The target is the TRUD domain of the probable tRNA pseudouridine synthase D from Thermococcus sibiricus: GFPNYFGSQRFGERRVINHEVGKLLLKGDFEGAALKFLGEYTGDMTGDEARKDFLKTGDVEKALEEFPNFLRYERAMLYKYRETRSWKKAFAVLPRPIVRIFIHSYQSYLFNKALSRRIEEGLSLNEALSGDIVCQVKKGLPIRNKTFKVTERSLKFVNERVKRGEAMVTGPVFGFASRLADGPMGKIEREILDEEGIDLNGFKMKQLPILAEAGGRRELLIK

The starting binder is a nanobody: QVQLQESGGGLVQPGGSLRLSCAASGFTFSNYFMYWVRQAPEKGLEWVSVIDSSGSRTYYADSVKGRFTVSRDNAKNTLYLQMNSLKPEDAAQYYCAKLLLSGGYPGKLVRGQGTQVTVSS

Folding the sequences together gives this model.
Amino acid sequence: GFPNYFGSQRFGERRVINHEVGKLLLKGDFEGAALKFLGEYTGDMTGDEARKDFLKTGDVEKALEEFPNFLRYERAMLYKYRETRSWKKAFAVLPRPIVRIFIHSYQSYLFNKALSRRIEEGLSLNEALSGDIVCQVKKGLPIRNKTFKVTERSLKFVNERVKRGEAMVTGPVFGFASRLADGPMGKIEREILDEEGIDLNGFKMKQLPILAEAGGRRELLIK
Amino acid sequence: QVQLQESGGGLVQPGGSLRLSCAASGFTFSNYFMYWVRQAPEKGLEWVSVIDSSGSRTYYADSVKGRFTVSRDNAKNTLYLQMNSLKPEDAAQYYCAKLLLSGGYPGKLVRGQGTQVTVSS
């Protein structure tokens, strides 16, 4: 087995900012999210001078003059902000698949953090602990919506199923309907939420409900 | 109310160093990009540096790159600027600032009273 990390493309390949934008959106900080998305630059990409100028001044009119046409999402946001004076509405102008990337990236970042914590604490990825949440496996494929929490009473039975490839230990994809683990994994999950300063209800995205994410579980190993 | 209080300025010889501090209050400091800007006599404001909300990314004007380092301590609501290899052209009033994007074009800098840096041989 191999740890089932989300890959680098989830976070942006050249500008690695998607999860940071996602965290800001989750917190309702649309202004900060806009400054991050529009103004962060690497120094070696086309359009970076426009981003640099926007980071310096926040000048939407100048940004519309300078941002290249191929940066169509950035330009759409700038036009919408000019019209409405609302960065929330500016994010809402983006196609749903595009704007949802930010929240999904943050969820992926948190999952990877939880997976790394479990490894650092020496906890097995292929053997369940009491309090873990496991998913069923059918014909070699994990069924992520068929999960159950491991108890002291069920631990031995569950681990026989895990050994046979019929169940897999999971980590959190945090969302408003996520079921948190108990025991050592549950402690990890709660510590991460505390450190990040977020709670699960934040994923309802009250100020921008089109980004709401229920969450779920993800298996910790791949074959 | 947003309050920003700069300190740490003074007189220094060319090649010397200073560390500026900015105490922030009246807003959730850890949520915002923070800026250093400066103004020499009879000149406009010059952008010096910016740091993102977490401190993970920093940006510098070309004129100070490699000599100045911006940092922040979100637990203490404090922004810092370490200035090394100071030159006479760095002499200015230095301001800590927060950029507001809401309500206008261009954005508005909310800044403190500033702290004076003087560089003379």

The site is largely helical. The nanobody's CDR1 and CDR2 sit against target Leu35, Lys36, Glu40 and Leu55, while CDR3 reaches across target Glu31, Thr57 to Val60, and Tyr81 to Trp87. Numbering runs sequentially along each chain, without an antibody scheme. Every structure and every shift in binding here is computed, not measured.

The first step, p.Pro106Lys, makes the predicted interaction stronger than the starting design's. Like the proline, this CDR3 lysine rests against target Asp59, and binder Tyr105 gains a backbone hydrogen bond with target Val60. A positive charge near the aspartate may help, as may a freer backbone. This becomes the current lead.

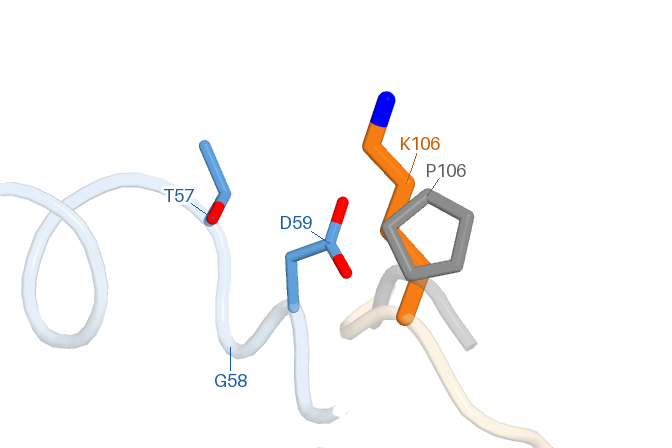
The p.Pro106Lys change beside target Thr57, Gly58 and Asp59, with the old side chain gray, the new one orange and target residues blue. Only one of the repeated predictions is pictured each time, with dashes for its possible hydrogen bonds; only those that persist from model to model count as bonds in the text.

With p.Leu99Tyr + p.Gly103Phe, the binder is expected to grip far more loosely than the current lead. Binder Leu99 had rested on target Thr57, and Gly103 had grazed target Tyr81 and Arg85. The variant cannot be placed reliably, so crowding by the new rings is only a guess.

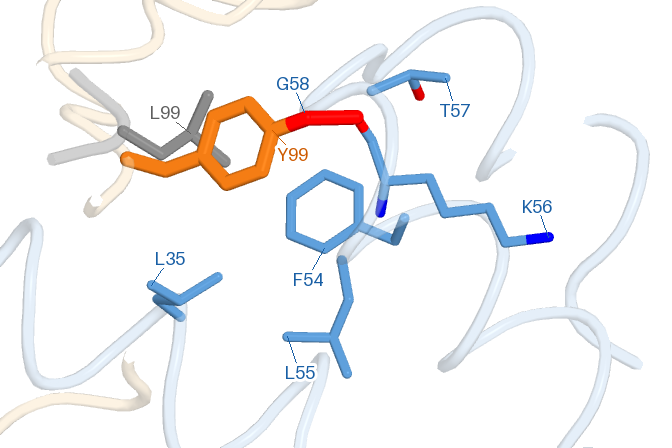
The p.Leu99Tyr change with target Leu35 and Phe54 to Gly58.

For p.Ser53His + p.Gly107Asp, the prediction is a large loss of affinity. In the lead, binder Ser53 only brushes target Lys36, whereas Gly107 makes backbone hydrogen bonds with target Thr57 and Gly58. Aspartate might disturb that pairing, but no dependable model emerges to separate the changes.

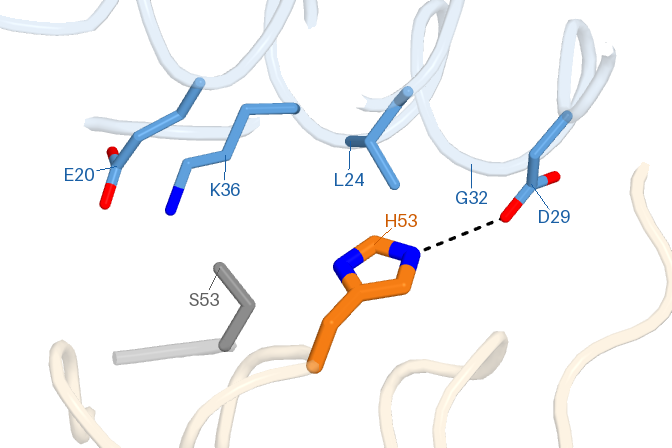
The p.Ser53His change with target Glu20, Leu24 and Lys36.

Against the current lead, p.Asn31Asp + p.Phe33Tyr wins on predicted affinity. In CDR1, position 31 trades packing on target Leu24 for salt bridges to Lys23 and Lys27. Binder Tyr33 keeps the ring's contacts with target Leu35, Lys36 and Leu55 and adds a hydrogen bond to Glu40. Either could contribute, and both are carried forward.

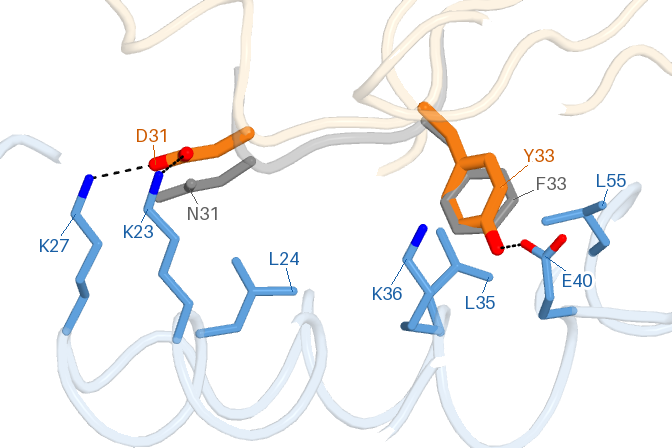
The p.Asn31Asp + p.Phe33Tyr changes among target Lys23, Lys27, Leu35, Lys36, Glu40 and Leu55.

The p.Tyr59His change slightly boosts modelled affinity. This CDR2 tyrosine had hydrogen-bonded to target Glu40 and the Tyr41 backbone while touching Tyr41 and Leu55. Histidine bonds to Glu40 and Tyr41 but lets go of Leu55, which does not obviously explain the gain. It joins the lead.

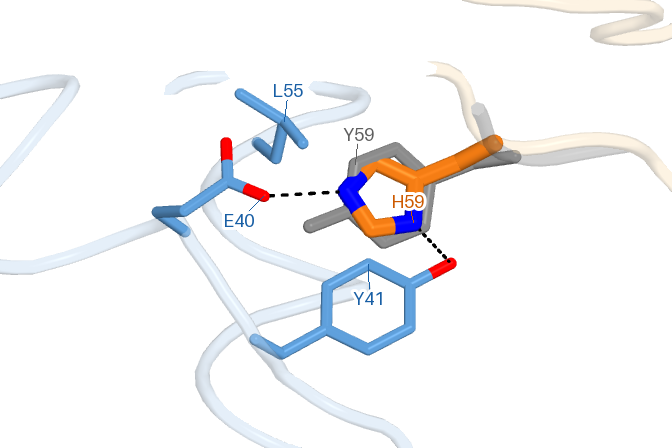
The p.Tyr59His change with target Glu40, Tyr41 and Leu55.

Relative to that lead, p.Tyr33Phe + p.Tyr105Glu weakens the computed interaction. Binder position 33 loses its hydrogen bond to target Glu40. Binder Glu105 keeps the backbone link to target Val60 but puts a negative charge beside Glu61, where the tyrosine had packed. Both are plausible costs.

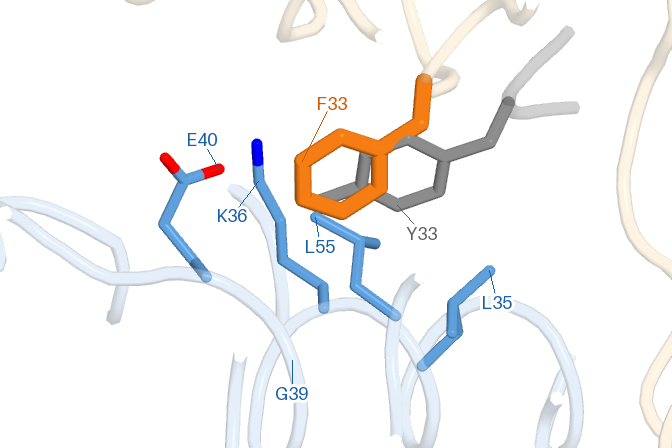
The p.Tyr33Phe change with target Leu35, Lys36, Glu40 and Leu55.

Once p.Leu101Gly is made, the predicted grip is far looser. The CDR3 leucine had nestled among target Glu31, Leu35, Phe54 and Trp87, with backbone hydrogen bonds to Tyr81 and Trp87. Glycine scarcely reaches Glu31. As a lone change, this argues that filling the mostly hydrophobic pocket matters greatly.

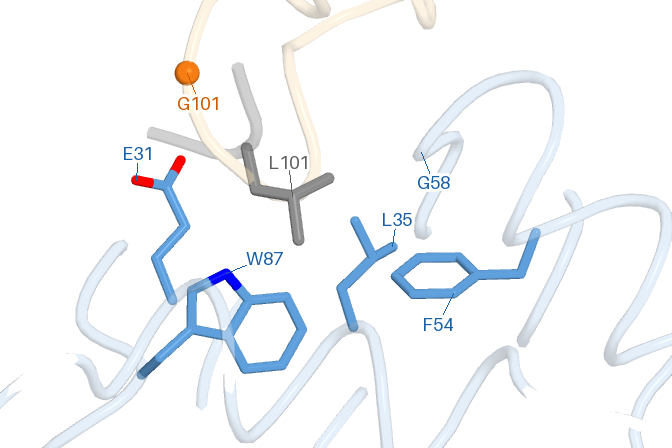
The p.Leu101Gly change with target Glu31, Leu35, Phe54 and Trp87.

For p.Arg57Gly + p.Tyr105Ile, the computed outcome is a loss of affinity. Glycine gives up the CDR2 arginine's salt bridge to target Glu20, its hydrogen bond to the Val16 backbone and its packing on Glu40. Binder Ile105 touches target Val60, Arg82 and Arg85 as well as Glu61, so the missing arginine seems the likelier cause.

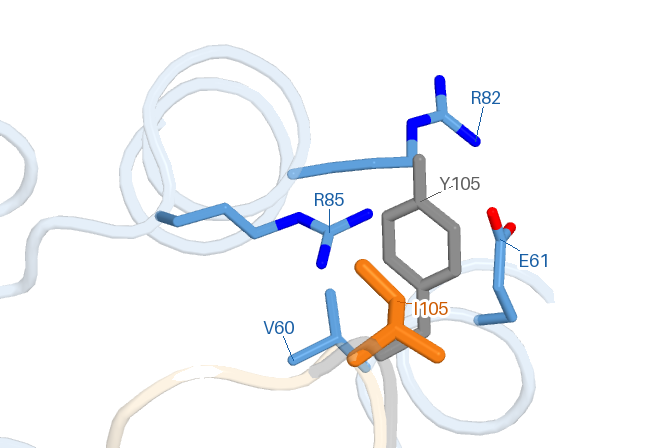
The p.Tyr105Ile change with target Val60, Glu61, Arg82 and Arg85.

The p.Asp52Glu + p.Leu101Phe variant loses to the current lead on predicted affinity. Binder Glu52 preserves the salt bridge to target Lys36. Binder Phe101 still meets target Phe54 and Trp87, but loses Leu35 and the backbone bonds to Tyr81 and Trp87. The ring may fit less well, though this step does not isolate it.

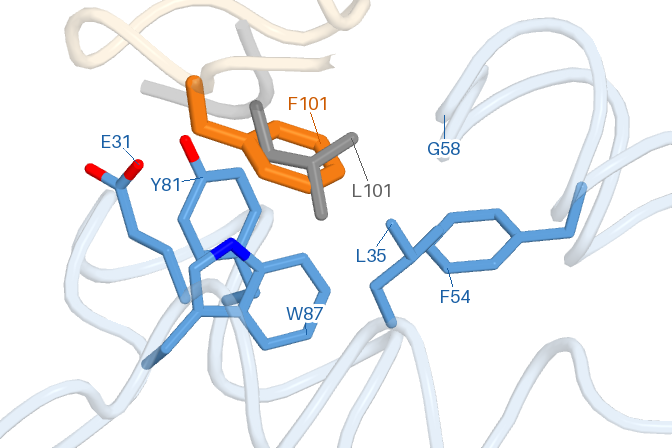
The p.Leu101Phe change with target Leu35, Phe54, Tyr81 and Trp87.

The pair p.Leu99Ala + p.Leu101Gly severely compromises modelled affinity. It strips away the side chains that lay on target Thr57 and in the Leu35, Phe54 and Trp87 pocket, and no trustworthy complex results. The glycine was already very costly alone, so the alanine's share is unknown.

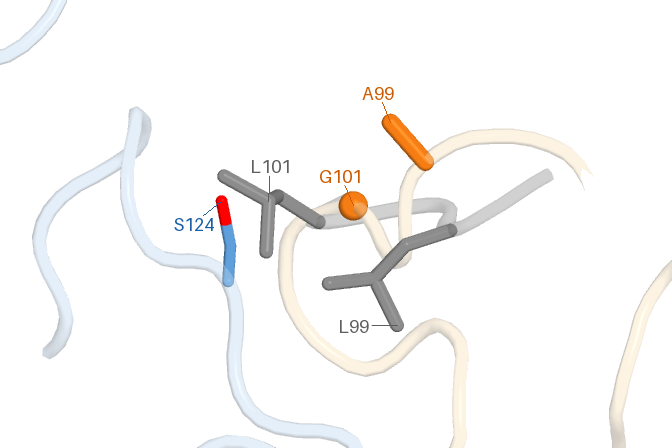
The p.Leu99Ala + p.Leu101Gly changes near target Ser124, with the old binder laid onto the new pose.

The p.Ser102Tyr change probably makes the predicted interaction weaker. The binder's serine had hydrogen-bonded to target Glu31, whereas tyrosine merely leans on it. A ring may be a poorer partner for a carboxylate than a small hydroxyl, and the lead stays unchanged.

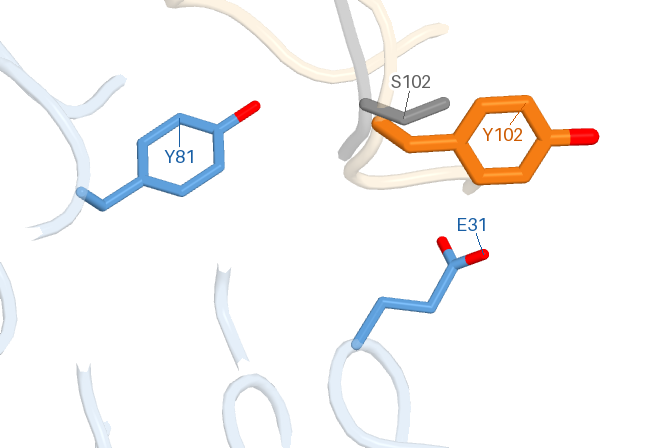
The p.Ser102Tyr change with target Glu31 and Tyr81.

With p.Tyr32Arg + p.His59Tyr, the binder is expected to hold on more tightly than the current lead. Binder Tyr32 had no consistent partner, while arginine forms a salt bridge with target Asp29. Binder Tyr59 recovers its contact with target Leu55. Since histidine was slightly favored earlier, I suspect the arginine, but the two are tested together and both enter the lead.

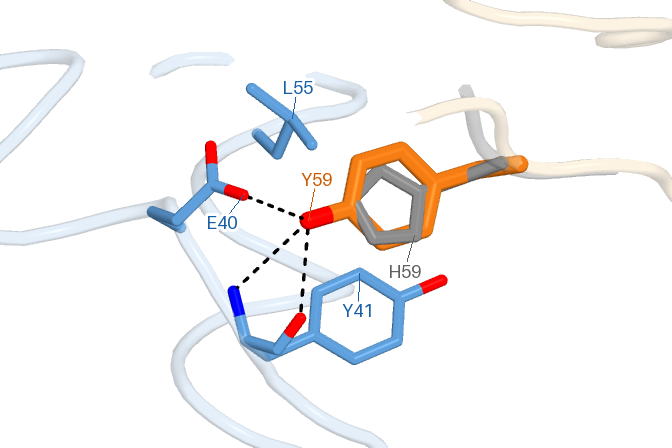
The p.His59Tyr change with target Glu40, Tyr41 and Leu55.

For p.Leu101Lys, the prediction is a steep fall in affinity. Lysine abandons the leucine's pocket contacts and only skims target Glu31, and CDR1 loses its salt bridges to target Lys27 and Asp29. Presumably a charged tip is too costly to bury between target Leu35, Phe54 and Trp87.

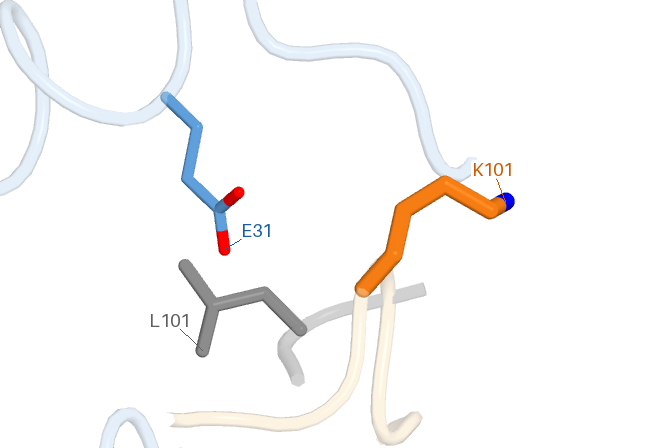
The p.Leu101Lys change near target Glu31, with the old binder superposed on the new pose.

Against the current lead, p.Thr28Tyr + p.Asp52Trp loses on computed affinity. Binder position 28 gives up a marginal contact with target Lys27. Binder Trp52 exchanges the salt bridge to target Lys36 for contacts with Glu40, Tyr41 and Leu55, while binder Arg57 loses target Val16 and Glu20. The bulky ring may be rearranging a useful polar network.

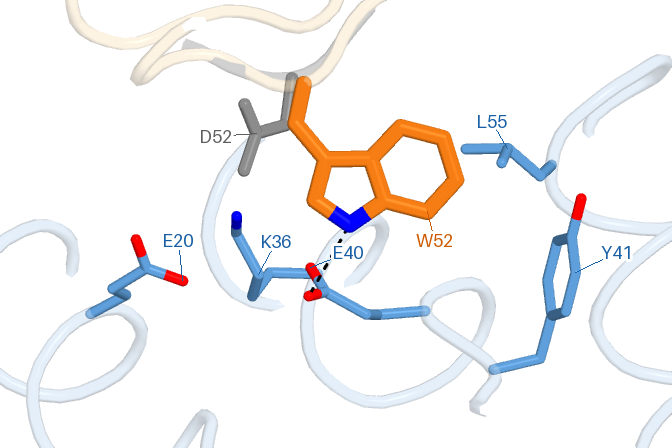
The p.Asp52Trp change with target Glu20, Lys36, Glu40, Tyr41 and Leu55.

The pair p.Tyr33Phe + p.Lys106Pro sharply cuts predicted affinity. It removes the hydroxyl that bonded to target Lys36 and Glu40 and the lysine beside Asp59. The complex is too uncertain to read, but the result agrees with the earlier steps that introduced these residues.

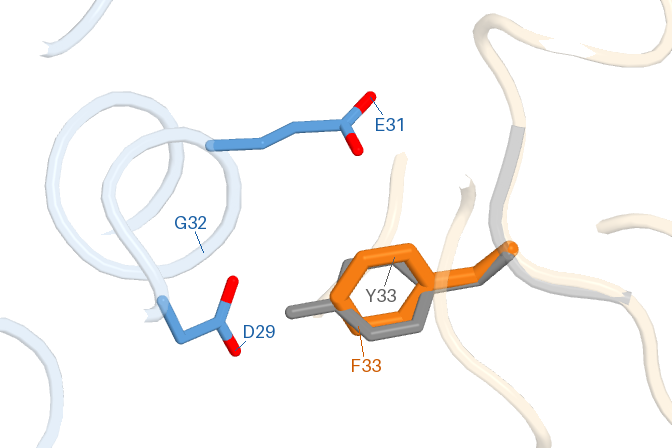
The p.Tyr33Phe change near target Asp29, Glu31 and Gly32, with the old binder laid onto the new pose.

Relative to the current lead, p.Gly104Trp + p.Lys106Leu makes the modelled interaction far weaker. Binder Gly104 had bonded through its backbone to target Tyr81, and Lys106 lay against target Asp59. Added bulk or lost charge could be responsible, but there is no reliable structure to tell us.

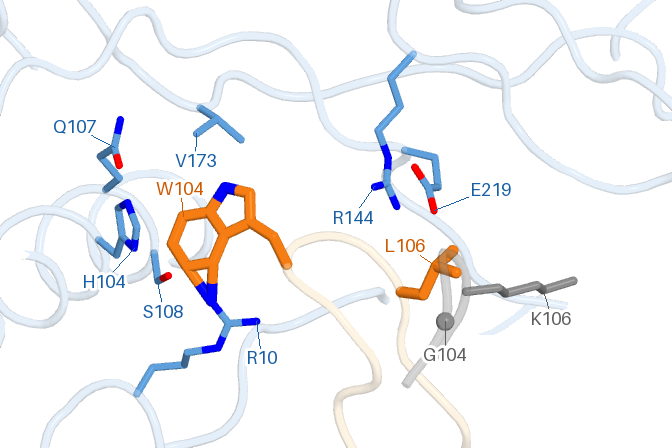
The p.Gly104Trp + p.Lys106Leu changes near target Arg10, His104, Gln107 and Arg144, with the old binder superposed on the new pose.

Once p.Arg57Lys + p.Leu99Ser is made, the expected grip is much looser. In the lead, binder Arg57 bridges target Glu20 and Glu40, and Leu99 covers target Leu35 and Thr57. Lysine may not reproduce arginine's spread of hydrogen bonds, and serine offers little nonpolar surface, though the variant finds no convincing placement to check this.

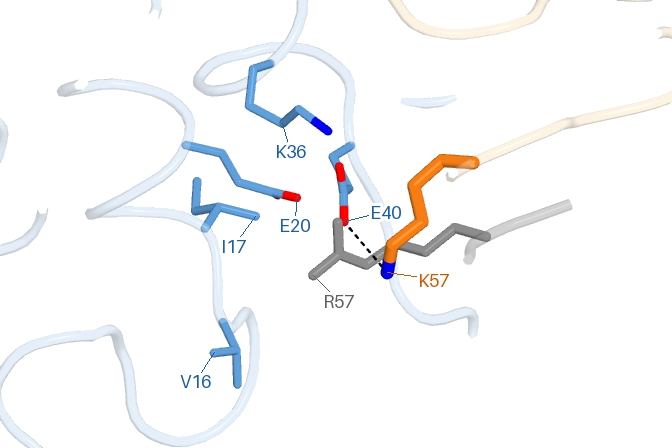
The p.Arg57Lys change with target Val16, Glu20, Lys36 and Glu40.

For p.Leu99Thr + p.Leu100His, the computed result is a large loss of affinity. Binder Thr99 only grazes target Glu31 and Leu35, where leucine had packed against Leu35 and Thr57. Binder position 100 hardly meets the target before or after, which points toward position 99.

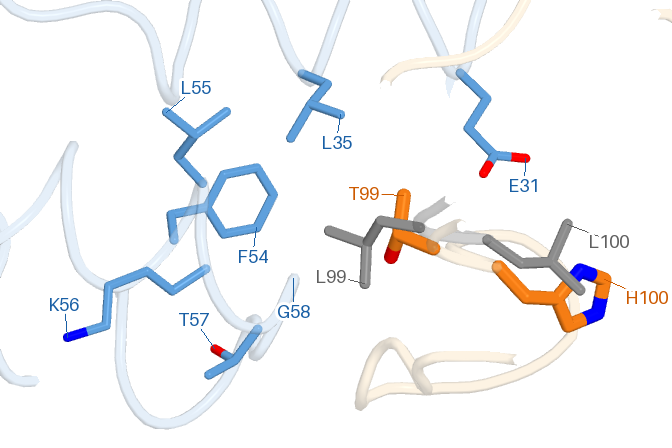
The p.Leu99Thr + p.Leu100His changes with target Glu31, Leu35 and Phe54 to Gly58.

The p.Leu100Ser + p.Tyr105Phe variant roughly ties with the current lead on predicted affinity. Binder position 100 stays peripheral. Binder Phe105 loses the hydrogen bond to the target's Arg82 backbone but keeps the Val60 pairing and the packing on Arg82 and Arg85. The hydroxyl appears dispensable here, and the lead is retained.

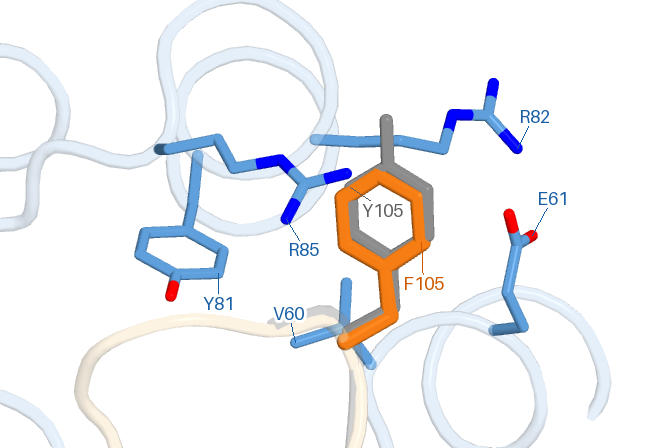
The p.Tyr105Phe change with target Val60, Glu61, Arg82 and Arg85.

The best design overall carries p.Asn31Asp + p.Tyr32Arg + p.Phe33Tyr + p.Pro106Lys and is predicted, in a confidently modelled complex, to bind far better than the start: QVQLQESGGGLVQPGGSLRLSCAASGFTFSDRYMYWVRQAPEKGLEWVSVIDSSGSRTYYADSVKGRFTVSRDNAKNTLYLQMNSLKPEDAAQYYCAKLLLSGGYKGKLVRGQGTQVTVSS

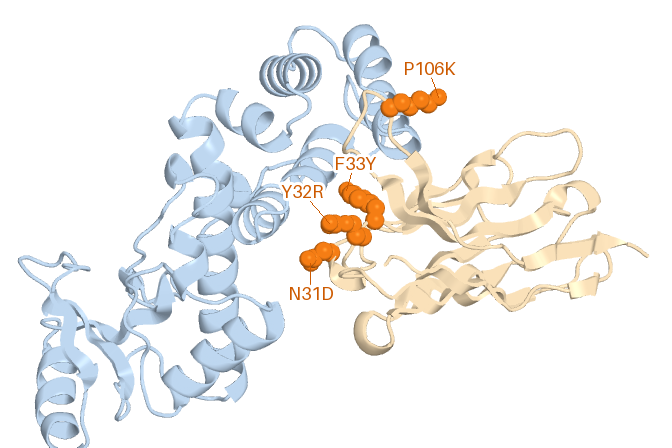
The whole final complex, with the target pale blue, the binder pale orange and side chains that differ from the start as orange spheres.

The predictions most clearly favor leucine at binder position 101, filling the target pocket of Leu35, Phe54 and Trp87. They also favor leucine at 99, against target Leu35 and Thr57, although it was only ever replaced alongside another change. Around this core they prefer matched polar groups: binder Asp31 by target Lys27, Arg32 by target Asp29, the Tyr33 hydroxyl by target Glu40, Asp52 by target Lys36, and Arg57 between target Glu20 and Glu40. That evidence also comes from paired changes, whereas lysine at binder 106, beside target Asp59, is favored over proline on its own.

Binder position 59 accepts histidine or tyrosine, and there seems to be latitude at 100 and for either tyrosine or phenylalanine at 105. The predictions argue against emptying the pocket or offering it a charge. More tentatively, they discourage replacing the binder's glycines at 103, 104 and 107, putting large rings at 52 or 102, and placing an acid beside target Glu61.